The site on Regulator of CtrA degradation is a long, largely helical surface where leucines and methionines lie among small polar residues and scattered charges. A binder has to cover the greasy stretches closely without burying a polar group that has no partner. The starting design, a 94-residue minibinder, approaches this mainly with its first two helices.

Target: MTGNSAESAVAGNITTISFAERMATSEGFATLFREGMALLEETADYLDGPGRDSSRHLSRLGSLAYATESMKLTTRLMQVASWLLLQRAVNDGEMSPDQAAEEKSKVRLEQPEDQERSTAFDELPQELMALIDRSLRLQSRVRHLDRQLNAAPAPARAAPNAVTAQLARVESVFGGSGD

Starting binder: DDEYVEKLLKFIERIIDRYKRIFKDLDDDEDDDEDEEEKKKAAKEFILLAALYIILSLIIINLKERAGDPDDIKDYKEAGKKQAKKLIEIILEN

Predicted structure:
């Protein structure tokens, strides 16, 4: 157990900059937070305006790809935004890391199978494709931090049916609270 | 902090309302097998988004409890449950 009290700050060894100290630096986290919220707003503006017009002219398979990929984009951004809000609550001292980890587990930052593209993905409007690409890069950065903060238990099991798993989780949360 | 909470919920509601109509229109037109598989992918994503709405509503309620405004918590909890129930019922009907 050789606890060495000097290790926390000096650490030319394991943690010259601990993950907690990096998350406490307001500039690095604040930048990521602003990027996430900005991308969410840009995506909402696109989907409510130009995206509606662009989607009206797609082929049938293109329209299905548009619906699928825009919903995946929305899910991804909302999961990322939820993670960022929970982490900000931790950084502000409003929530313990353990409480935040419990809540973060409910939003599931990633599923490896989410990378599968729709059949007509290449027919999507260029503006939507750019938003998707930005969201994937943002998600990757958030997942990286999440793994560092938690030594992350990443349950990347084979997901036979993600819909069934989400419905069961909703039922658990919904029924457990007693409505 | 409250401004982000409102934006998150309103964004999800607008998306759900929009794709609820699109999903209904797609269900009325039952074409060949390739369209069916793509329809299932879209329906899967719609169900996941509806489930996420419920989960996010509960997370936001927890955050507001930490901020100490219990009246807002009640309203968010009711709204989230109501919307998610409607979406799940519509999906199951399809």
């Amino acid at each position: 157990m050789t606890g060495n009290s000097a290790e926390s700050a000096v650490a030319g060894n394991i943690t010259t900059i601990s993950f907690a100290e990096r998350m406490a630096t307001s500039e690095g986290f604040a930048t990521l937070f602003r990027e996430g919220m900005a991308l969410l707003e840009e995506t909402a503006d696109y989907l409510d305006g130009p995206g509606r017009d662009s989607s009206r002219h797609l082929s049938r398979l293109g329209s299905l790809a548009y619906a699928t990929e825009s919903m995946k984009l929305t899910t991804r951004l909302m999961q990322v935004a939820s993670w960022l809000l929970l982490q900000r609550a931790v950084n502000d001292g409003e929530m313990s890391p353990d409480q935040a980890a419990e809540e973060k587990s409910k939003v599931r930052l990633e599923q490896p199978e989410d990378q599968e593209r729709s059949t007509a993905f290449d027919e999507l409007p260029q503006e939507l494709m750019a938003l998707i690409d930005r969201s994937l890069r943002l998600q990757s950065r958030v997942r990286h931090l999440d793994r560092q903060l938690n030594a992350a238990p990443a349950p990347a099991r084979a997901a036979p049916n993600a819909v069934t798993a989400q419905l069961a989780r909703v039922e658990s949360v919904f029924g457990g609270s007693g409505d | 902090d409250d401004e982000y909470v409102e934006k998150l919920l309103k964004f999800i509601e607008r998306i759900i309302d929009r794709y609820k109509r699109i999903f209904k229109d797609l269900d009325d037109d039952e074409d060949d097998d390739e369209d069916e598989e793509e329809k299932k992918k879209a329906a899967k994503e719609f169900i996941l988004l509806a489930a996420l709405y419920i989960i996010l509503s509960l997370i936001i309620i927890n955050l507001k409890e930490r901020a100490g405004d219990p009246d807002d918590i009640k309203d968010y909890k009711e709204a989230g449950k109501k919307q998610a129930k409607k979406l799940i019922e519509i999906i199951l009907e399809n």

The structures and outcomes here are all computed, and nothing has been measured. Each trial mutates the binder and is compared with the reference, the best design up to that point.

## Trial 1: Y19H, I22M, L56I

With Y19H, I22M and L56I, the binder is predicted to bind more tightly than the start. On helix 1, H19 keeps the tyrosine's hydrogen bond to target S70 and its contact with M71, while M22 reaches target Y66 and A67 from a position that had no steady partner. On helix 2, I56 meets target M78 and S82 as the leucine did. Methionine's longer reach is a plausible source of the gain, though it is not tested alone. All three mutations enter the reference.

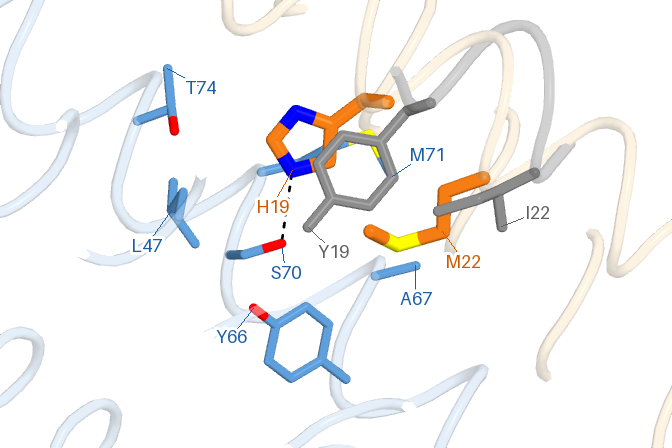
Y19H and I22M near target Y66, A67, S70 and M71, with old side chains gray, new ones orange and target residues blue. Throughout, dashed lines are the polar contacts of just the one model drawn; the text counts only contacts that most of the models share.

## Trial 2: E34D, E45D, I56G

The combination of E34D, E45D and I56G scores far below the reference, and the model cannot place the binder reliably. Loop residue E34 only grazed target L61, but E45 lay against target M71 and K72, and I56 covered M78. A shorter acid and a glycine would plausibly strip away nonpolar contact, and glycine may also loosen helix 2.

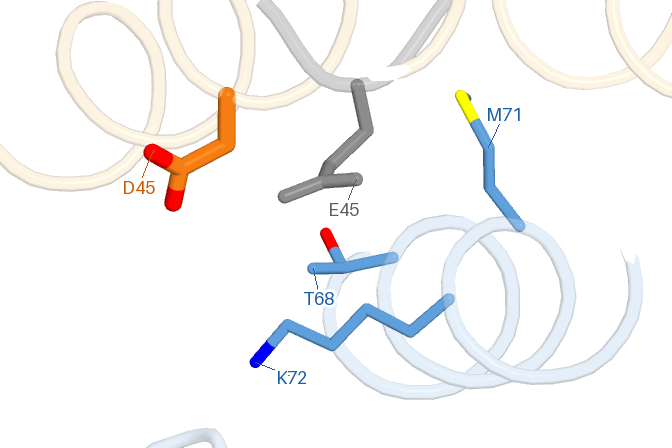
E45D with target T68, M71 and K72.

## Trial 3: E45I, L49Q, R66K

E45I, L49Q and R66K together are predicted to bind much more weakly. I45 keeps target M71 but loses K72. Where L49 spanned target T74, T75 and M78, Q49 retains only T75, and K66 gives up the arginine's marginal contacts. Binder L52 also slips off target T75 and M78, suggesting that a polar amide nearby disturbs this hydrophobic patch.

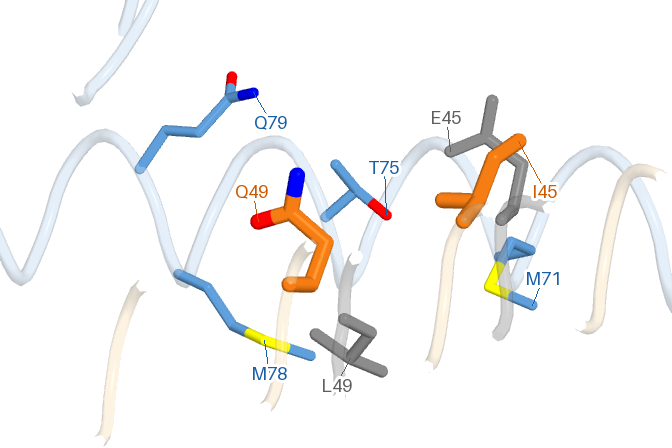
L49Q and E45I near target M71, T75 and M78, with the old binder laid onto the new pose.

## Trial 4: D1K, E45R, I56N

A binder carrying D1K, E45R and I56N is far less likely to bind, by the model, and has no dependable placement. Two acids become bases, one beside target R88, to which D1 made a backbone hydrogen bond, and one beside target K72. Repulsion could contribute, as could setting a polar asparagine against target M78.

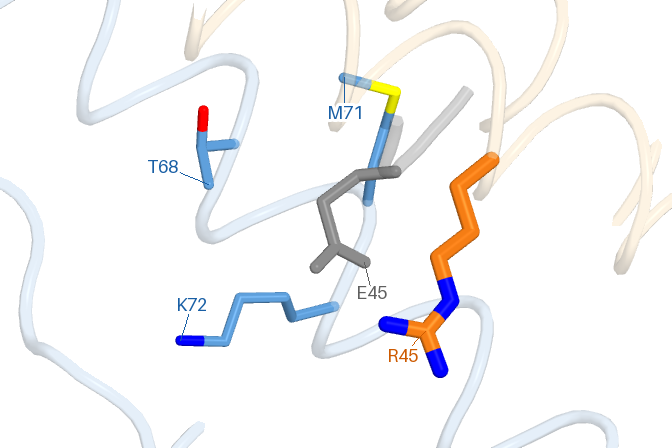
E45R near target M71 and K72, with the variant laid onto the earlier design's pose.

## Trial 5: F11L, H19N, A67F

Introducing F11L, H19N and A67F drops the design far below the reference and leaves its position uncertain. The F11 ring bridged target L40, T43, A44, T74 and M78, while H19 held S70 and M71. Both replacements are smaller and may leave gaps. Binder position 67, which only brushed target E94, gains a bulky ring whose effect cannot be separated from theirs.

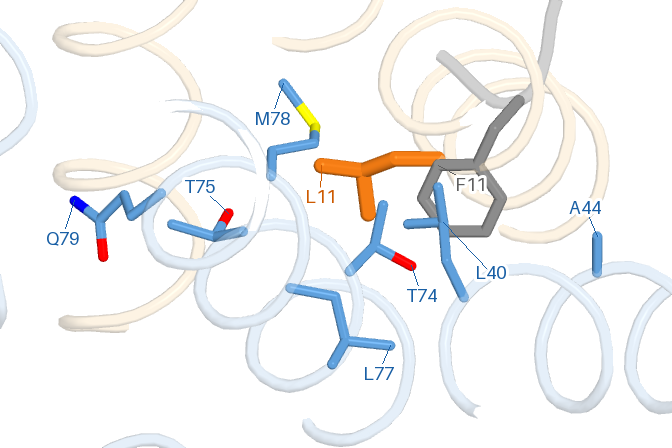
F11L among target L40, A44, T74 and M78, with the variant laid onto the earlier design's pose.

## Trial 6: A67M

A67M alone scores level with the reference. Like the alanine, methionine makes only a glancing contact with target E94, so the extra hydrocarbon seems to find little to bury. The reference is unchanged.

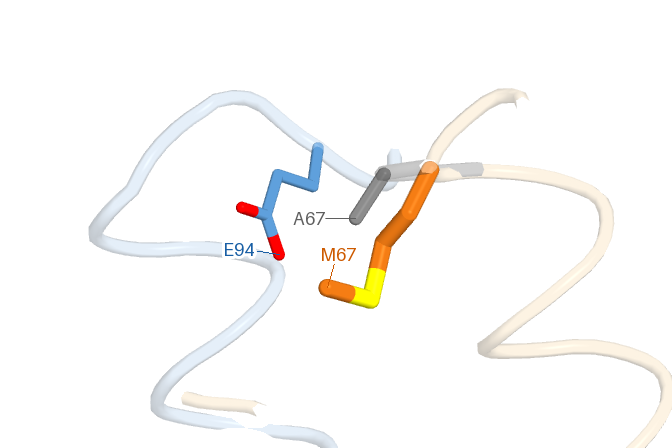
A67M beside target E94.

## Trial 7: F11L, R14M, E45T

With F11L, R14M and E45T, the design is predicted to bind more weakly. L11 still meets target L40 and A44 but no longer reaches T43, T74 or M78. M14 rests against target D48 without the arginine's salt bridge, and T45 keeps target M71 while losing K72. Each mutation gives something up, so the cost may be shared.

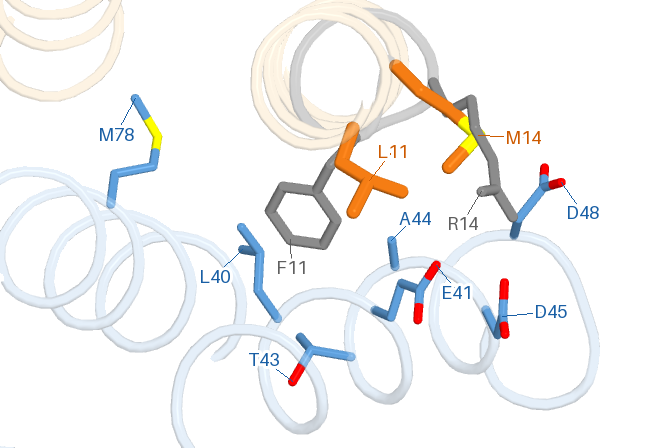
F11L and R14M near target L40, A44, D48 and M78.

## Trial 8: R18Q, L26T, D29E

R18Q, L26T and D29E make the design much less likely to bind, by the model, which settles on no clear arrangement. R18 sat near the like charge of target R52, but it also hydrogen-bonded to the backbone of target L47, which a shorter glutamine might not reach. Threonine offers less hydrocarbon than L26 did to target S63 and L64. D29 was only loosely engaged with target R60, making the other two likelier suspects.

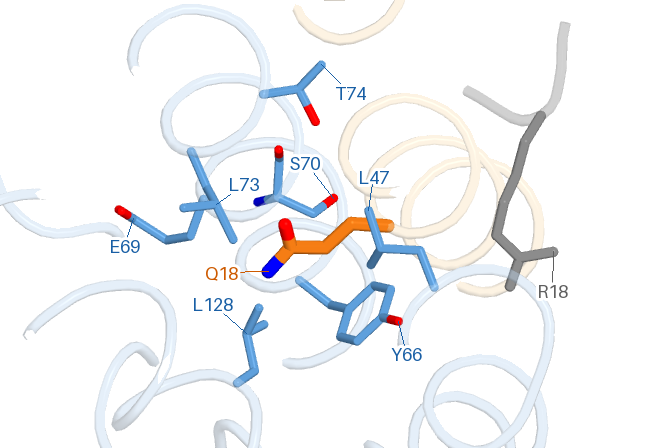
R18Q near target L47, Y66 and S70, with the variant laid onto the earlier design's pose.

## Trial 9: I15L

The single mutation I15L scores above the reference. Leucine keeps target L47 and T74 and adds A44, while binder H19 moves its hydrogen bond from target S70 to T74. The two side chains have the same volume, so shape is the likely explanation: leucine branches farther from the backbone and also suits a helix better. I15L is carried forward.

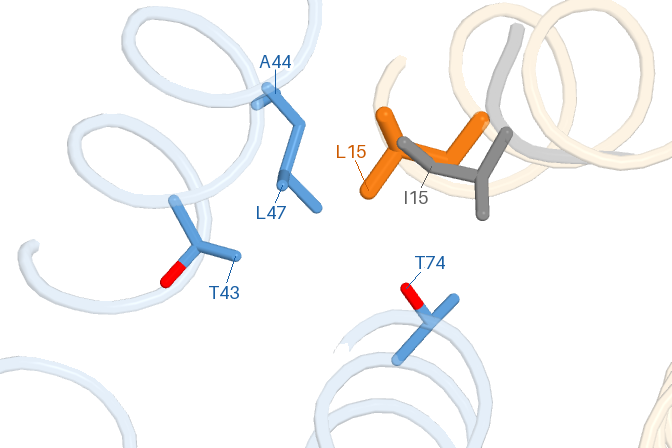
I15L among target T43, A44, L47 and T74.

## Trial 10: L58E

L58E is about as likely to bind as the reference, by the model. Neither side chain has a steady target partner, which probably explains why a charge is tolerated. A few helix 1 contacts shift without changing the outcome, and L58 stays.

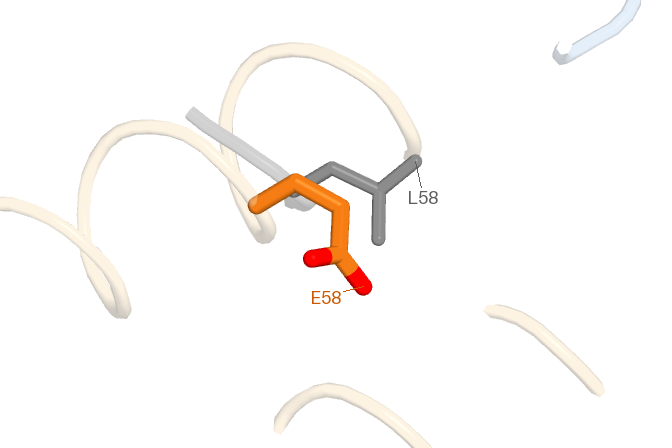
L58E, with no target residue close enough to draw.

## Trial 11: Y4P, I12V, R66L

Y4P, I12V and R66L score far below the reference, with no trustworthy model of the complex. Y4 covered target F33, M37 and R88; proline removes that ring and constrains the start of helix 1. I12V trims a side chain facing target M78, and R66L removes the group that hydrogen-bonded to target Q99. Proline is the most drastic change, but this trial cannot assign the loss.

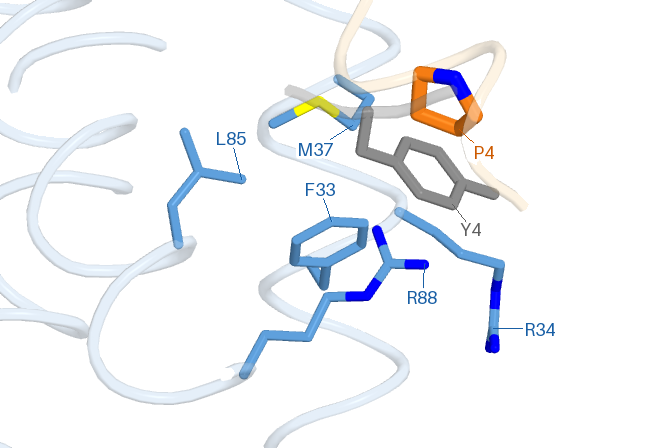
Y4P near target F33, M37 and R88.

## Trial 12: R14E, I56F, L63Y

Combining R14E, I56F and L63Y gives a design predicted to bind far more weakly, again without a reliable placement. R14 formed salt bridges with target D45 and D48, so glutamate would turn attraction into repulsion. The new rings may also crowd the places where I56 met target M78 and S82 and where L63 met target L86.

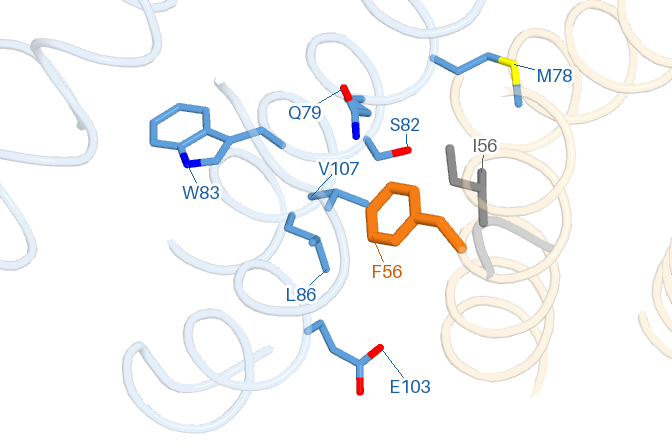
I56F near target M78, S82 and L86, with the variant laid onto the earlier design's pose.

## Trial 13: L52M

L52M leaves predicted binding essentially unchanged. Methionine keeps target M78 and Q79 and lets go of T75. Either flexible hydrophobic side chain appears to serve, and the reference keeps its leucine.

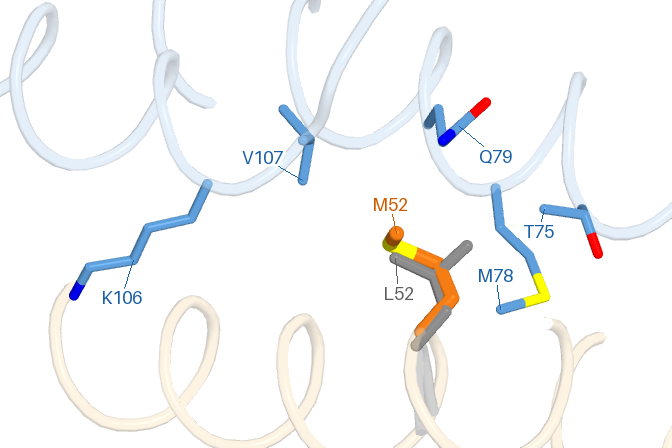
L52M near target T75, M78 and Q79.

## Trial 14: I12V, A42V, A67M

With I12V, A42V and A67M, the binder is more likely to bind, by the model. A42 only skimmed target T68 and M71, whereas V42 fits against target L64, A67 and M71. V12 retains target M78, and binder M67 merely grazes target E94. Since A67M was neutral on an earlier reference, filling the space at position 42 is the most plausible explanation, though it is not isolated. All three are kept.

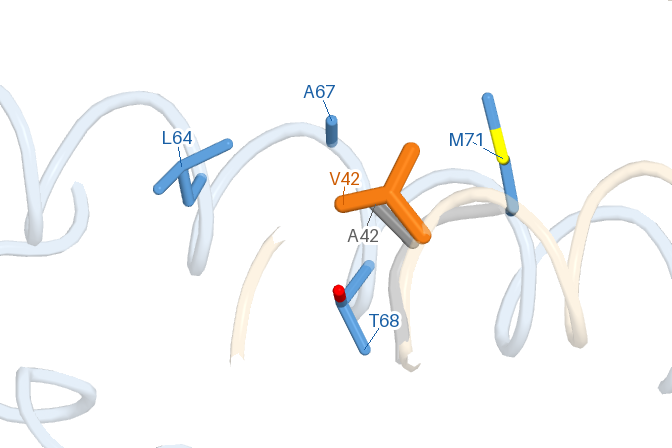
A42V among target L64, A67, T68 and M71, with the old binder laid onto the new pose.

## Trial 15: L52M, R66L, G80T

L52M, R66L and G80T together score above the reference and are adopted. M52 holds target T75, M78 and Q79 but loses V107. L66 stays against target M95 without the arginine's hydrogen bonds to E94 and Q99, and binder L63 gains target L85. Position 80, in helix 3, has no steady target contact before or after. The contacts do not clearly explain the gain; a more hydrophobic end to helix 2, or a helix 3 steadied by replacing glycine, might contribute. With I12V and R66L both now in improved designs, suspicion for trial 11 falls more heavily on Y4P.

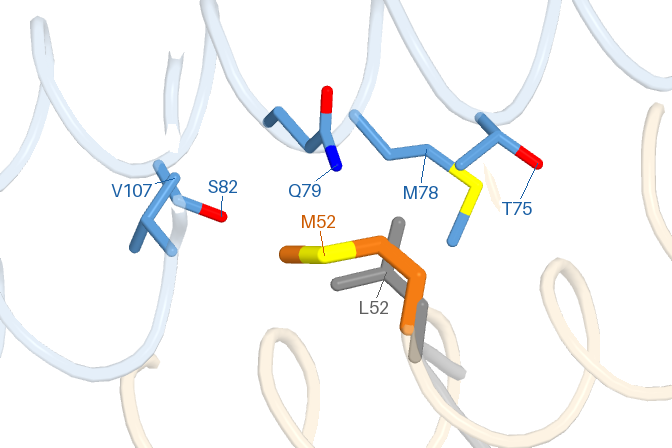
L52M near target T75, M78, Q79 and V107.

## The resulting design

The design from trial 15 is the best overall. It scores far above the start, and its interface is predicted with confidence.

Final binder: DDEYVEKLLKFVERLIDRHKRMFKDLDDDEDDDEDEEEKKKVAKEFILLAAMYIIISLIIINLKELMGDPDDIKDYKEATKKQAKKLIEIILEN

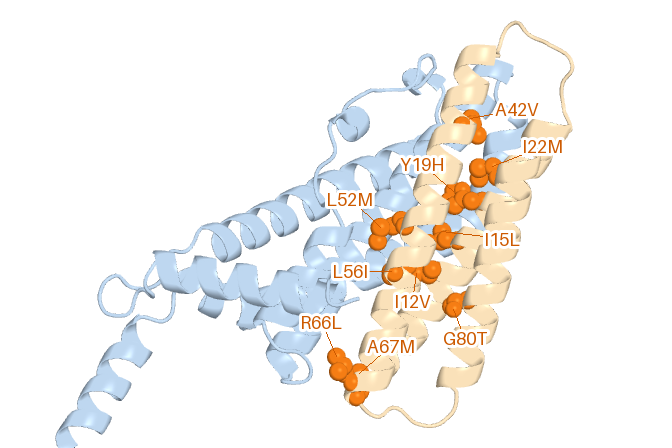
The final complex, with the target pale blue, the binder pale orange and side chains that differ from the start as orange spheres.

## What the target wants

The predictions favor a continuous, mostly hydrophobic face across two helices. On helix 1, that means aromatic rings at position 4, over target F33 and M37, and at position 11, by target L40. Leucine at 15 fits target A44 and T74, and is the only improvement isolated by a single mutation. Histidine at 19 supplies a hydrogen bond to target T74, and methionine at 22 reaches target Y66 and A67.

On helix 2, the predictions favor valine at 42, leucine at 49, leucine or methionine at 52 and isoleucine at 56, following the target from L64 through M71 to M78. Leucines at 63 and 66 cover target M95. Around this face, the preferred designs keep R14 opposite target D45 and D48, R18 by target L47, and E45 beside target K72. Binder positions 58 and 67 appear more forgiving.

The changes to avoid are charge reversals at those paired sites, smaller side chains at 4 or 11, polar residues at 49 or 56, and glycine or an aromatic ring at 56. These warnings come from combined mutations, so each is an inference about what drives the predicted loss.